Scientist: The target is a bacterial CBS domain-containing protein: MEEKHVRDIMVPLEEYAVVSQEATIREALKVMKESSEKLSPGKYRHLGILVKDVEGNIVGKLTQADILRGLEPDYKDIGGSYISPLMRAKMADIMTHVPDKTFLERCKAHKDKKVRDFMTTVALSVDVNEVLGHALHIMLISEHRGLLVVGEGKKPVGILRLTDIYQLVKEAILED

The starting design is a 63-residue minibinder: DEALLRRLARYMDPDQRQFMTVIYEYYRRLYGEAMNAREFFRLVVRRSPSFARNRDTLLRVLQ

Predicted starting complex, target first:
């Protein structure tokens, strides 16, 4: 089987639209909609958009999942203490007994909040010529679902996504 | 309501206190004060197995 490199699997940076981390969620959703309308149906539908800081550096990524996760408090930020998986299950169970007649109003309340509060930080990078297996080590050990891909001079050129590596792994395992 | 939670804590073990504190803060961040603290604590005490051992005592405090 041929050795694979990050460049073979990455999503090129040109496929992404970009917003400021200071943009509102409403502004970011408009950008996400416009970006998806430029793509073929079904292709890159789950791509999301990239997030830049004031200096133009790519600092994060915003996906549909990030938007949804941001609609609720992050339990990891509560109390400053470790919250066990068992306790999290108990919390989830209790919350199913709380009336939620205001769901859409709660969603609308987020429209003017900042992208930086919803985004997944992209803090780690990998060279475009790096061996794919080495990049996977980084993603799994650091528990990051995506890496910034950089080329000559550390210039951003793409995003390596765990889901795209999975597709390659799946094809390899299923191949005779 | 911190005063009510402090009263309940006299009858709770450390795990019960952590659970109640965390779930109440989560609730408040999500729903604000749609349910007052007393009603919310009663819901948790009634529904969670974590409080089975001393449920009746806690519910009396929450009357």
């Amino acid at each position: 089987m041929e050795e694979k490199h990050v460049r073979d699997i990455m999503v090129p940076l040109e496929e992404y639209a970009v917003v400021s981390q200071e943009a509102t969620i409403r502004e970011a959703l408009k950008v996400m909609k416009e970006s998806s309308e430029k793509l073929s149906p079904g292709k890159y539908r789950h791509l999301g958009i990239l997030v830049k800081d004031v200096e133009g550096n790519i600092v994060g990524k915003l996906t549909q999942a990030d938007i949804l996760r941001g609609l609720e408090p992050d339990y990891k930020d509560i109390g400053g203490s470790y919250i066990s998986p068992l306790m999290r299950a108990k919390m989830a169970d209790i919350m199913t007994h709380v009336p939620d007649k205001t769901f859409l109003e709660r969603c609308k309340a987020h429209k003017d909040k900042k992208v930086r509060d919803f985004m997944t930080t992209v803090a780690l990078s990998v060279d475009v010529n790096e061996v794919l297996g080495h990049a996977l080590h980084i993603m799994l050990i650091s528990e990051h679902r995506g890496l910034l891909v950089v080329g000559e001079g550390k210039k951003p050129v793409g995003i390596l996504r765990l889901t795209d590596i999975y597709q390659l792994v799946k094809e390899a395992i299923l191949e005779d | 309501d911190e005063a009510l939670l402090r009263r309940l804590a006299r009858y709770m073990d450390p795990d019960q206190r952590q659970f109640m504190t965390v779930i109440y803060e989560y609730y408040r961040r999500l729903y604000g004060e749609a349910m007052n603290a007393r009603e919310f604590f009663r819901l948790v005490v009634r529904r969670s197995p974590s409080f089975a051992r001393n449920r009746d005592t806690l519910l009396r405090v929450l009357q």

How does it sit?

Colleague: Every structure and binding effect here comes from computation, not experiment. The binder's second helix lies along a largely hydrophobic target surface that includes Ile78, Met87, Met91 and Met95. Its third helix meets target His97 and Val98, and a loop reaches target Lys90. Residues we mention above position 63 all belong to the target, and the rest to the binder.

Scientist: The first candidate has Tyr27Thr, Arg29Lys and Leu30Asp, all in the second helix. Tyr27 touches target Val98, Arg29 touches Pro73, and Leu30 rests against Glu72, Pro73 and Arg106. Does it bind more tightly than the start?

Colleague: No, predicted binding is far weaker, and no reliable pose emerges. Aspartate may be repelled by target Glu72, though any of the mutations could contribute.

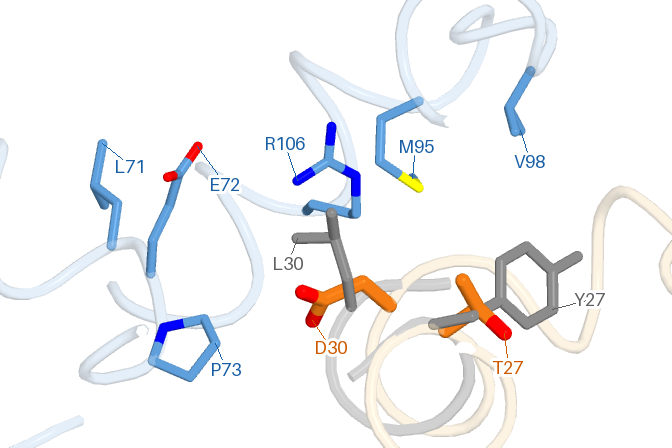
Leu30Asp and Tyr27Thr near target Glu72, Val98 and Arg106, with old side chains gray, new ones orange and target residues blue. In every panel, a dashed line is a polar contact in that particular model; a bond that most other predictions lack is treated as absent in the text.

Scientist: In the same helix, Gln18 touches target Met87, and Arg29 meets Pro73. Would Gln18Val with Arg29Tyr be preferred over the running best?

Colleague: No, the start is predicted to bind far better. The candidate's placement is uncertain, so contacts cannot explain why.

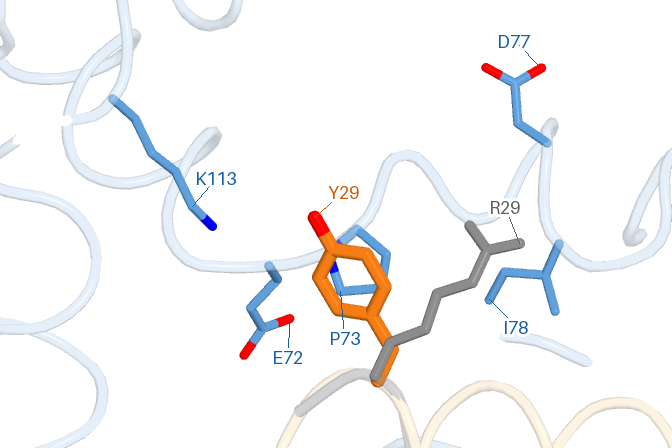
Arg29Tyr near target Pro73, Asp77 and Ile78.

Scientist: Tyr26, in the second helix, hydrogen-bonds to target Glu72 and lies against Pro73, Tyr75, Ile78, Met91 and Met95. Loop residue Ser50 hydrogen-bonds to Lys90. Would Tyr26Ile with Ser50Trp be worth keeping?

Colleague: No, modelled binding declines. Ile26 reaches only Tyr75 and Ile78, while Trp50 leans on Met87 and Lys90. Both hydrogen bonds disappear, and isoleucine probably fills the tyrosine's space poorly.

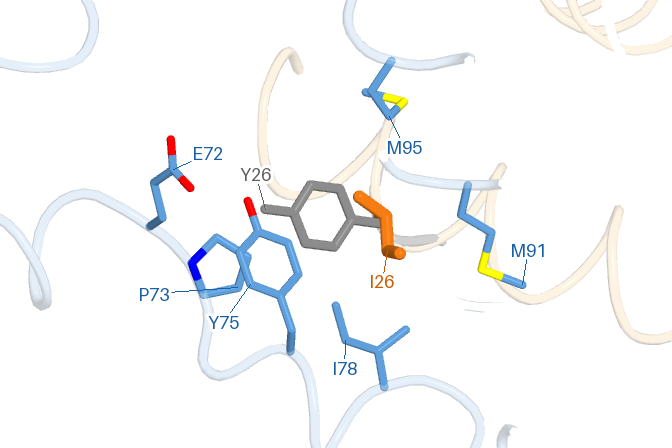
Tyr26Ile near target Glu72, Tyr75, Ile78 and Met91.

Scientist: Leu43, in the third helix, touches target His97 and Val98, and Ser50 has its hydrogen bond to Lys90. What do Leu43Ile and Ser50Asp do to the interaction?

Colleague: They are predicted to tighten it, and this becomes the running best. Ile43 keeps the same partners, and Asp50 forms a salt bridge with Lys90, although Phe19 loses contact with Met91. Pairing opposite charges is a plausible benefit, but neither mutation appears alone, so neither can take the credit.

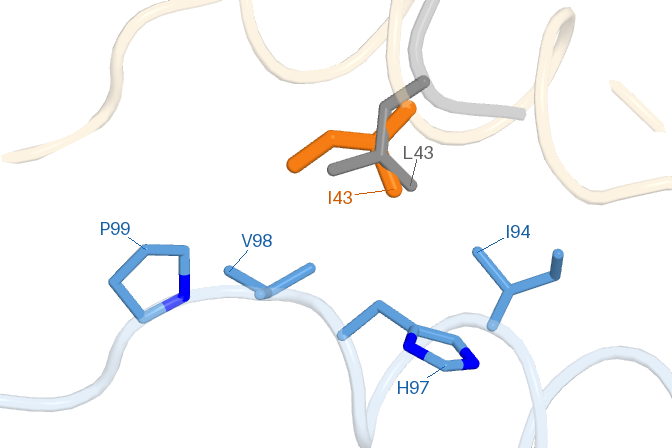
Leu43Ile near target His97 and Val98.

Scientist: Back in the second helix, Phe19 touches target Met87 and Lys90, and Leu30 meets Glu72, Pro73 and Arg106. Tyr31 hydrogen-bonds to Asp100 and contacts Val98 and Arg106. Do Phe19Gly, Leu30Tyr and Tyr31Leu give tighter binding?

Colleague: No, computed binding is far weaker, with no dependable pose. Glycine removes a ring and can destabilize a helix, and leucine cannot make tyrosine's hydrogen bond. Either could matter.

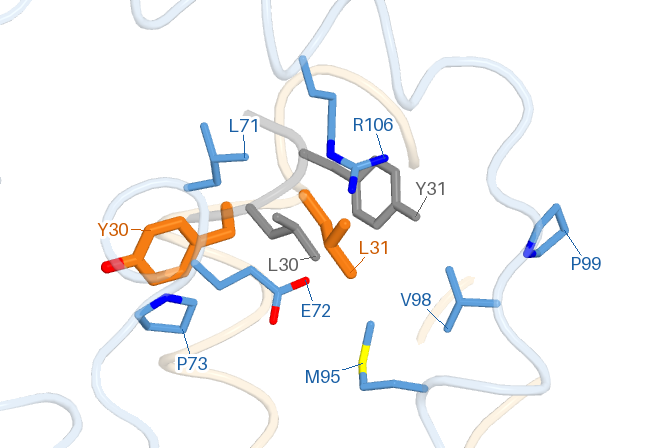
Leu30Tyr and Tyr31Leu near target Pro73, Val98 and Arg106.

Scientist: In the second helix, Ile23 touches target Met91 and Ile94, and Arg29 touches Pro73. In the third, Arg47 hydrogen-bonds to His97. Would a candidate with Ile23Arg, Arg29Tyr and Arg47Gln be preferred?

Colleague: No, the running best is expected to bind far better. The pose is unresolved, but putting arginine's charge against hydrophobic Met91 and Ile94 is probably costly.

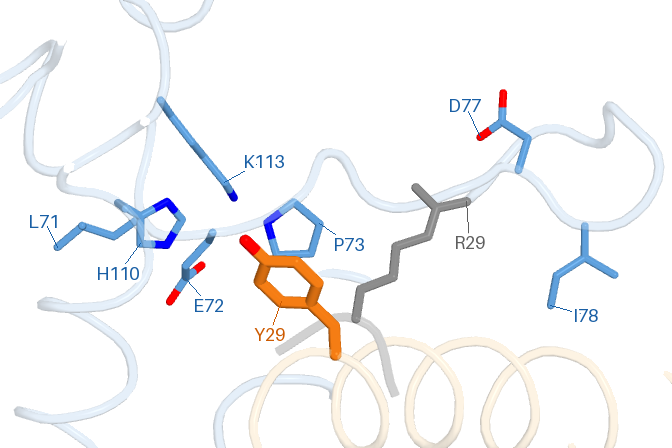
Arg29Tyr near target Glu72, Pro73 and Ile78.

Scientist: Early in the second helix, Asp15 has no lasting target contact, Gln18 touches Met87, and Ile23 touches Met91 and Ile94. Would Asp15Glu, Gln18Phe and Ile23Leu be worth keeping?

Colleague: Yes, predicted binding improves, and all three join the running best. Glu15 still has no steady partner, Leu23 keeps the same neighbors, and Phe18 reaches target Tyr82 as well as Met87. The ring may extend the hydrophobic interface, though its effect is not isolated.

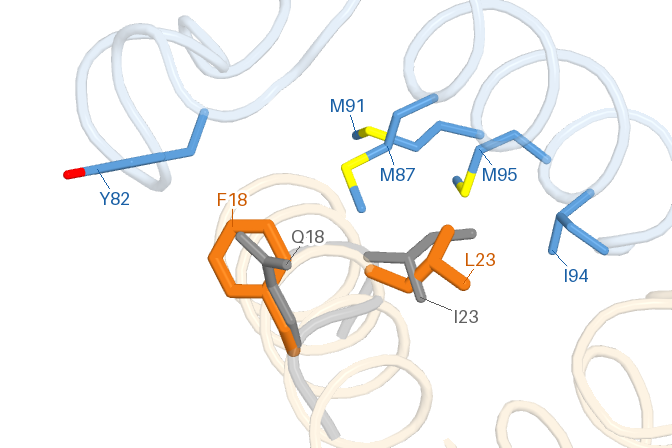
Ile23Leu and Gln18Phe near target Tyr82, Met87, Met91 and Ile94.

Scientist: Tyr26 bonds to target Glu72 amid hydrophobic neighbors, Arg29 now touches Pro73 and Ile78, and Val44, in the third helix, grazes Ile94. What do Tyr26Gly, Arg29Leu and Val44Pro do?

Colleague: They greatly loosen the modelled interaction, leaving no trustworthy pose. Losing the ring probably leaves a gap, and both glycine and proline may disturb their helices.

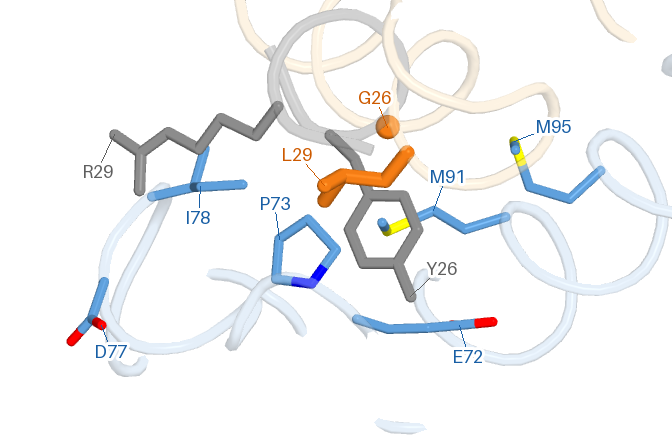
Tyr26Gly and Arg29Leu, overlaid on the earlier design's pose, near target Glu72, Pro73 and Ile78.

Scientist: Phe19 rests on target Met87 and Lys90, while Tyr31 meets Val98, Asp100 and Arg106. Does a candidate with Phe19Ala and Tyr31Arg bind more tightly?

Colleague: No, predicted binding is far weaker. Arg31 contacts Met95, hydrogen-bonds to the Pro99 backbone and forms a salt bridge with Asp100, but sits near positively charged Arg106. Ala19 only brushes Met87, and Phe18 loses Tyr82. Repulsion and lost packing may outweigh the new bonds.

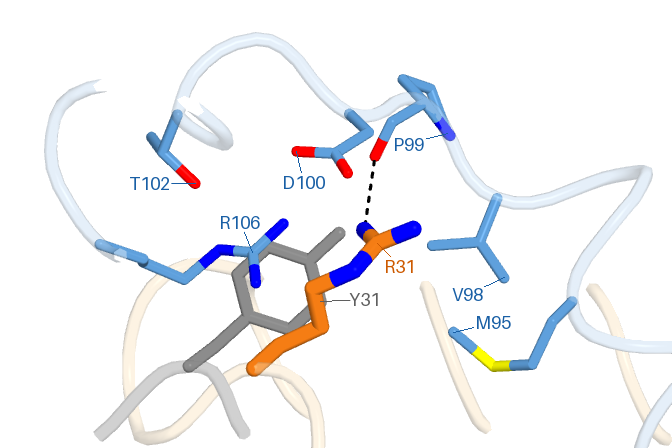
Tyr31Arg near target Pro99, Asp100 and Arg106.

Scientist: Phe18 touches target Tyr82 and Met87, Phe19 touches Met87 and Lys90, and Tyr31 bonds to Asp100. Would Phe18Val, Phe19Leu and Tyr31Gln be preferred?

Colleague: No, the running best binds far better in the predictions. Val18 scarcely reaches Met87, Leu19 keeps its neighbors, and Gln31 trades the tyrosine's contacts for a hydrogen bond to Thr102. The smaller side chains probably cover the target less well than the rings.

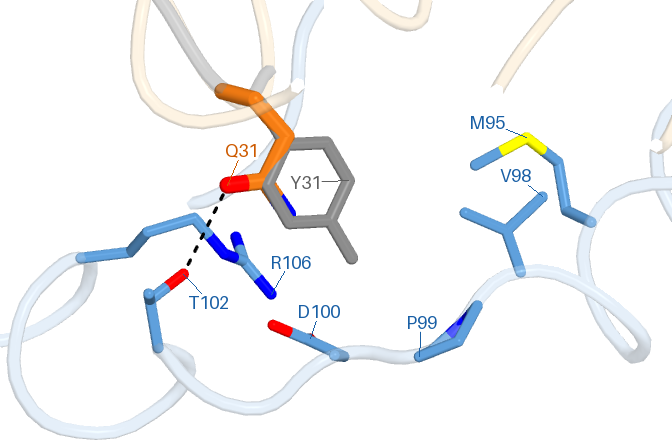
Tyr31Gln near target Val98, Asp100 and Thr102.

Scientist: With those same rings meeting target Tyr82, Met87 and Asp100, would Phe18Lys, Phe19His and Tyr31Arg be worth adopting?

Colleague: No, expected binding declines sharply, and the binder cannot be placed reliably. More polar side chains may suit the Met87 patch poorly, and Arg31 could again face Arg106.

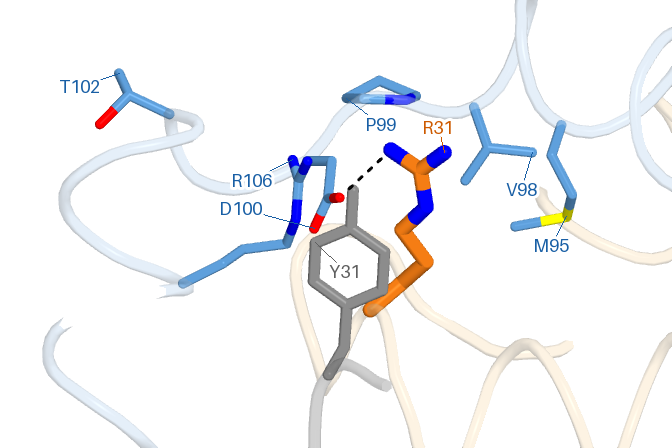
Tyr31Arg near target Val98, Asp100 and Arg106.

Scientist: Glu25, in the second helix, touches target Ile78. Tyr26 spans Glu72, Met91 and Met95, and Leu30 meets Glu72, Pro73 and Arg106. What do Glu25Trp, Tyr26Met and Leu30Tyr do?

Colleague: They are predicted to loosen the interaction greatly, with no clear pose. Methionine lacks the hydroxyl for bonding to Glu72, and the new rings may crowd the interface.

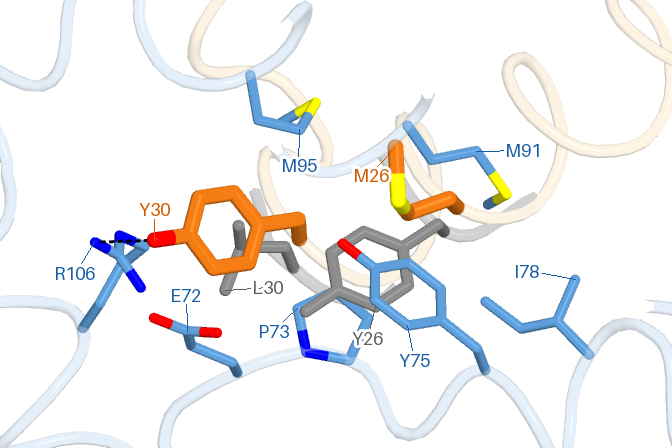
Tyr26Met and Leu30Tyr near target Glu72, Pro73 and Met95.

Scientist: Leu23 touches target Met91 and Ile94, Tyr26 bonds to Glu72, and Arg29 lies along Pro73 and Ile78. Do Leu23Ile, Tyr26Asp and Arg29Asn give tighter binding?

Colleague: No, modelled binding is far weaker. Ile23 keeps both neighbors, but Asn29 only skims Pro73 and Ile78. Asp26 touches Tyr75, Ile78 and Met91 while losing Glu72, Pro73 and Met95. A short, charged side chain probably fits this mostly hydrophobic site badly.

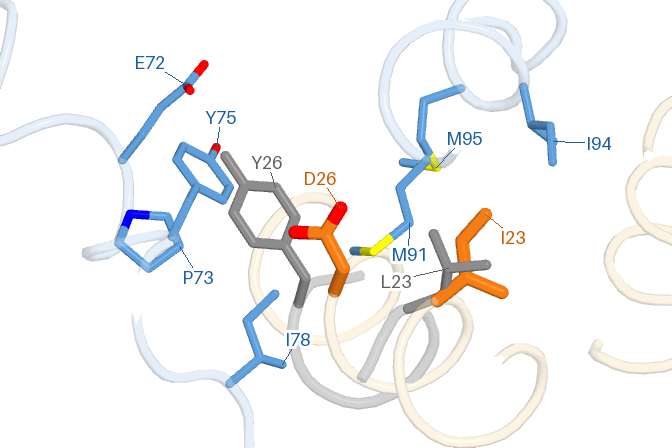
Tyr26Asp and Leu23Ile near target Glu72, Ile78, Met91 and Ile94.

Scientist: Leu30 sits against target Glu72, Pro73 and Arg106, and Arg47 against His97. Would Leu30Phe with Arg47Leu be preferred?

Colleague: No, the running best is predicted to bind far better. Phenylalanine might be too bulky there, but with an uncertain pose and Arg47 also replaced, that is tentative.

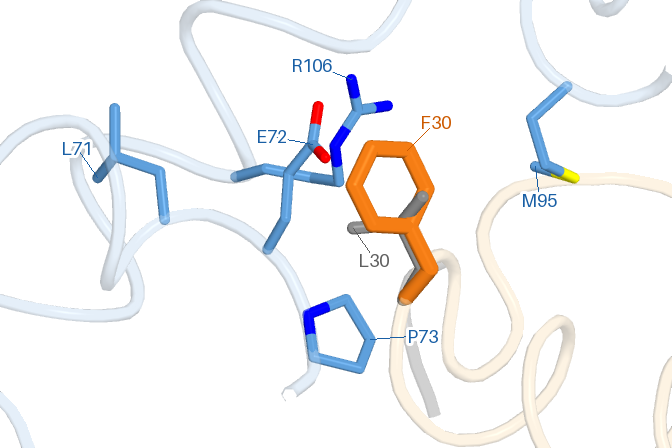
Leu30Phe near target Glu72, Pro73 and Arg106.

Scientist: Glu25 touches target Ile78, and Leu30 has those same neighbors. Would Glu25Arg with Leu30Met be worth keeping?

Colleague: No, computed binding declines steeply. Both new residues keep the old partners. Elsewhere, Phe18 loses Tyr82 and Tyr26 loses its packing against Glu72, while Phe19 gains Met91 and Val44 settles against Ile94. These shifts do not clearly explain so large a drop.

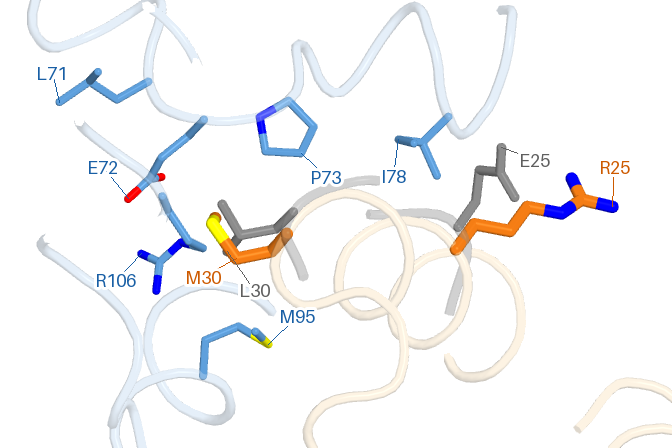
Leu30Met and Glu25Arg near target Pro73, Ile78 and Arg106.

Scientist: Leu23 meets target Met91 and Ile94, Arg29 meets Pro73 and Ile78, and Leu30 meets Glu72, Pro73 and Arg106. What do Leu23Trp, Arg29Lys and Leu30Gln do?

Colleague: They greatly loosen the predicted interaction, and no convincing pose remains. Tryptophan may overfill its site, and glutamine may sacrifice leucine's hydrophobic fit.

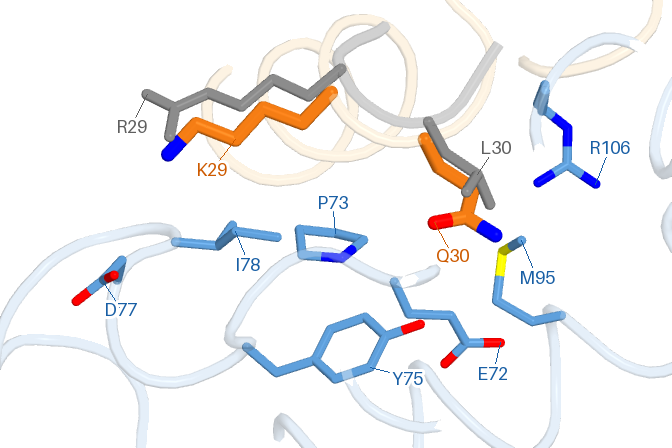
Leu30Gln and Arg29Lys near target Glu72, Pro73 and Ile78.

Scientist: Which design is best overall?

Colleague: The one carrying Asp15Glu, Gln18Phe, Ile23Leu, Leu43Ile and Ser50Asp. It is predicted to bind far better than the start, with a confidently modelled interface. Its sequence is: DEALLRRLARYMDPEQRFFMTVLYEYYRRLYGEAMNAREFFRIVVRRSPDFARNRDTLLRVLQ

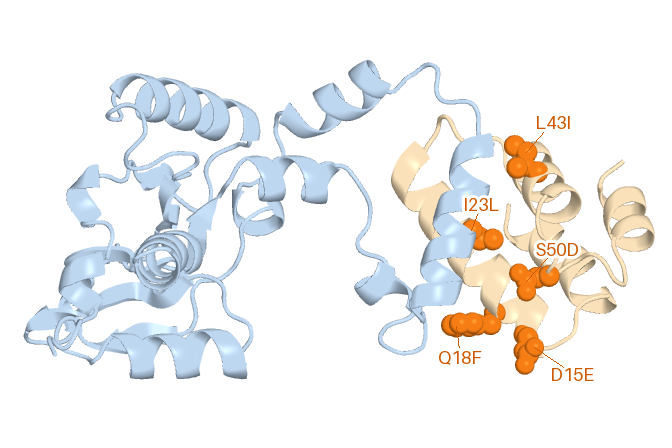
The final complex, with the target pale blue, the binder pale orange and side chains that differ from the start as orange spheres.

Scientist: What does this target want from a binder?

Colleague: The predictions favor a helix with a closely fitted hydrophobic face: phenylalanines at 18 and 19 around target Met87, Val22 against Ile78 and Met91, an aliphatic residue at 23 against Met91 and Ile94, and leucine at 30 beside Pro73. Tyrosines at 26 and 31 combine broad packing with hydrogen bonds to target Glu72 and Asp100. Binder Tyr27, Phe40 and Ile43 cover Val98, and aspartate at 50 complements Lys90.

They disfavor candidates that shrink the aromatic side chains, put charge against hydrophobic patches, or bring glycine or proline into the helices. Every candidate replacing Phe19, Tyr26, Arg29, Leu30 or Tyr31 has weaker predicted binding, though the mutations always come in groups, so each position's preference remains an inference.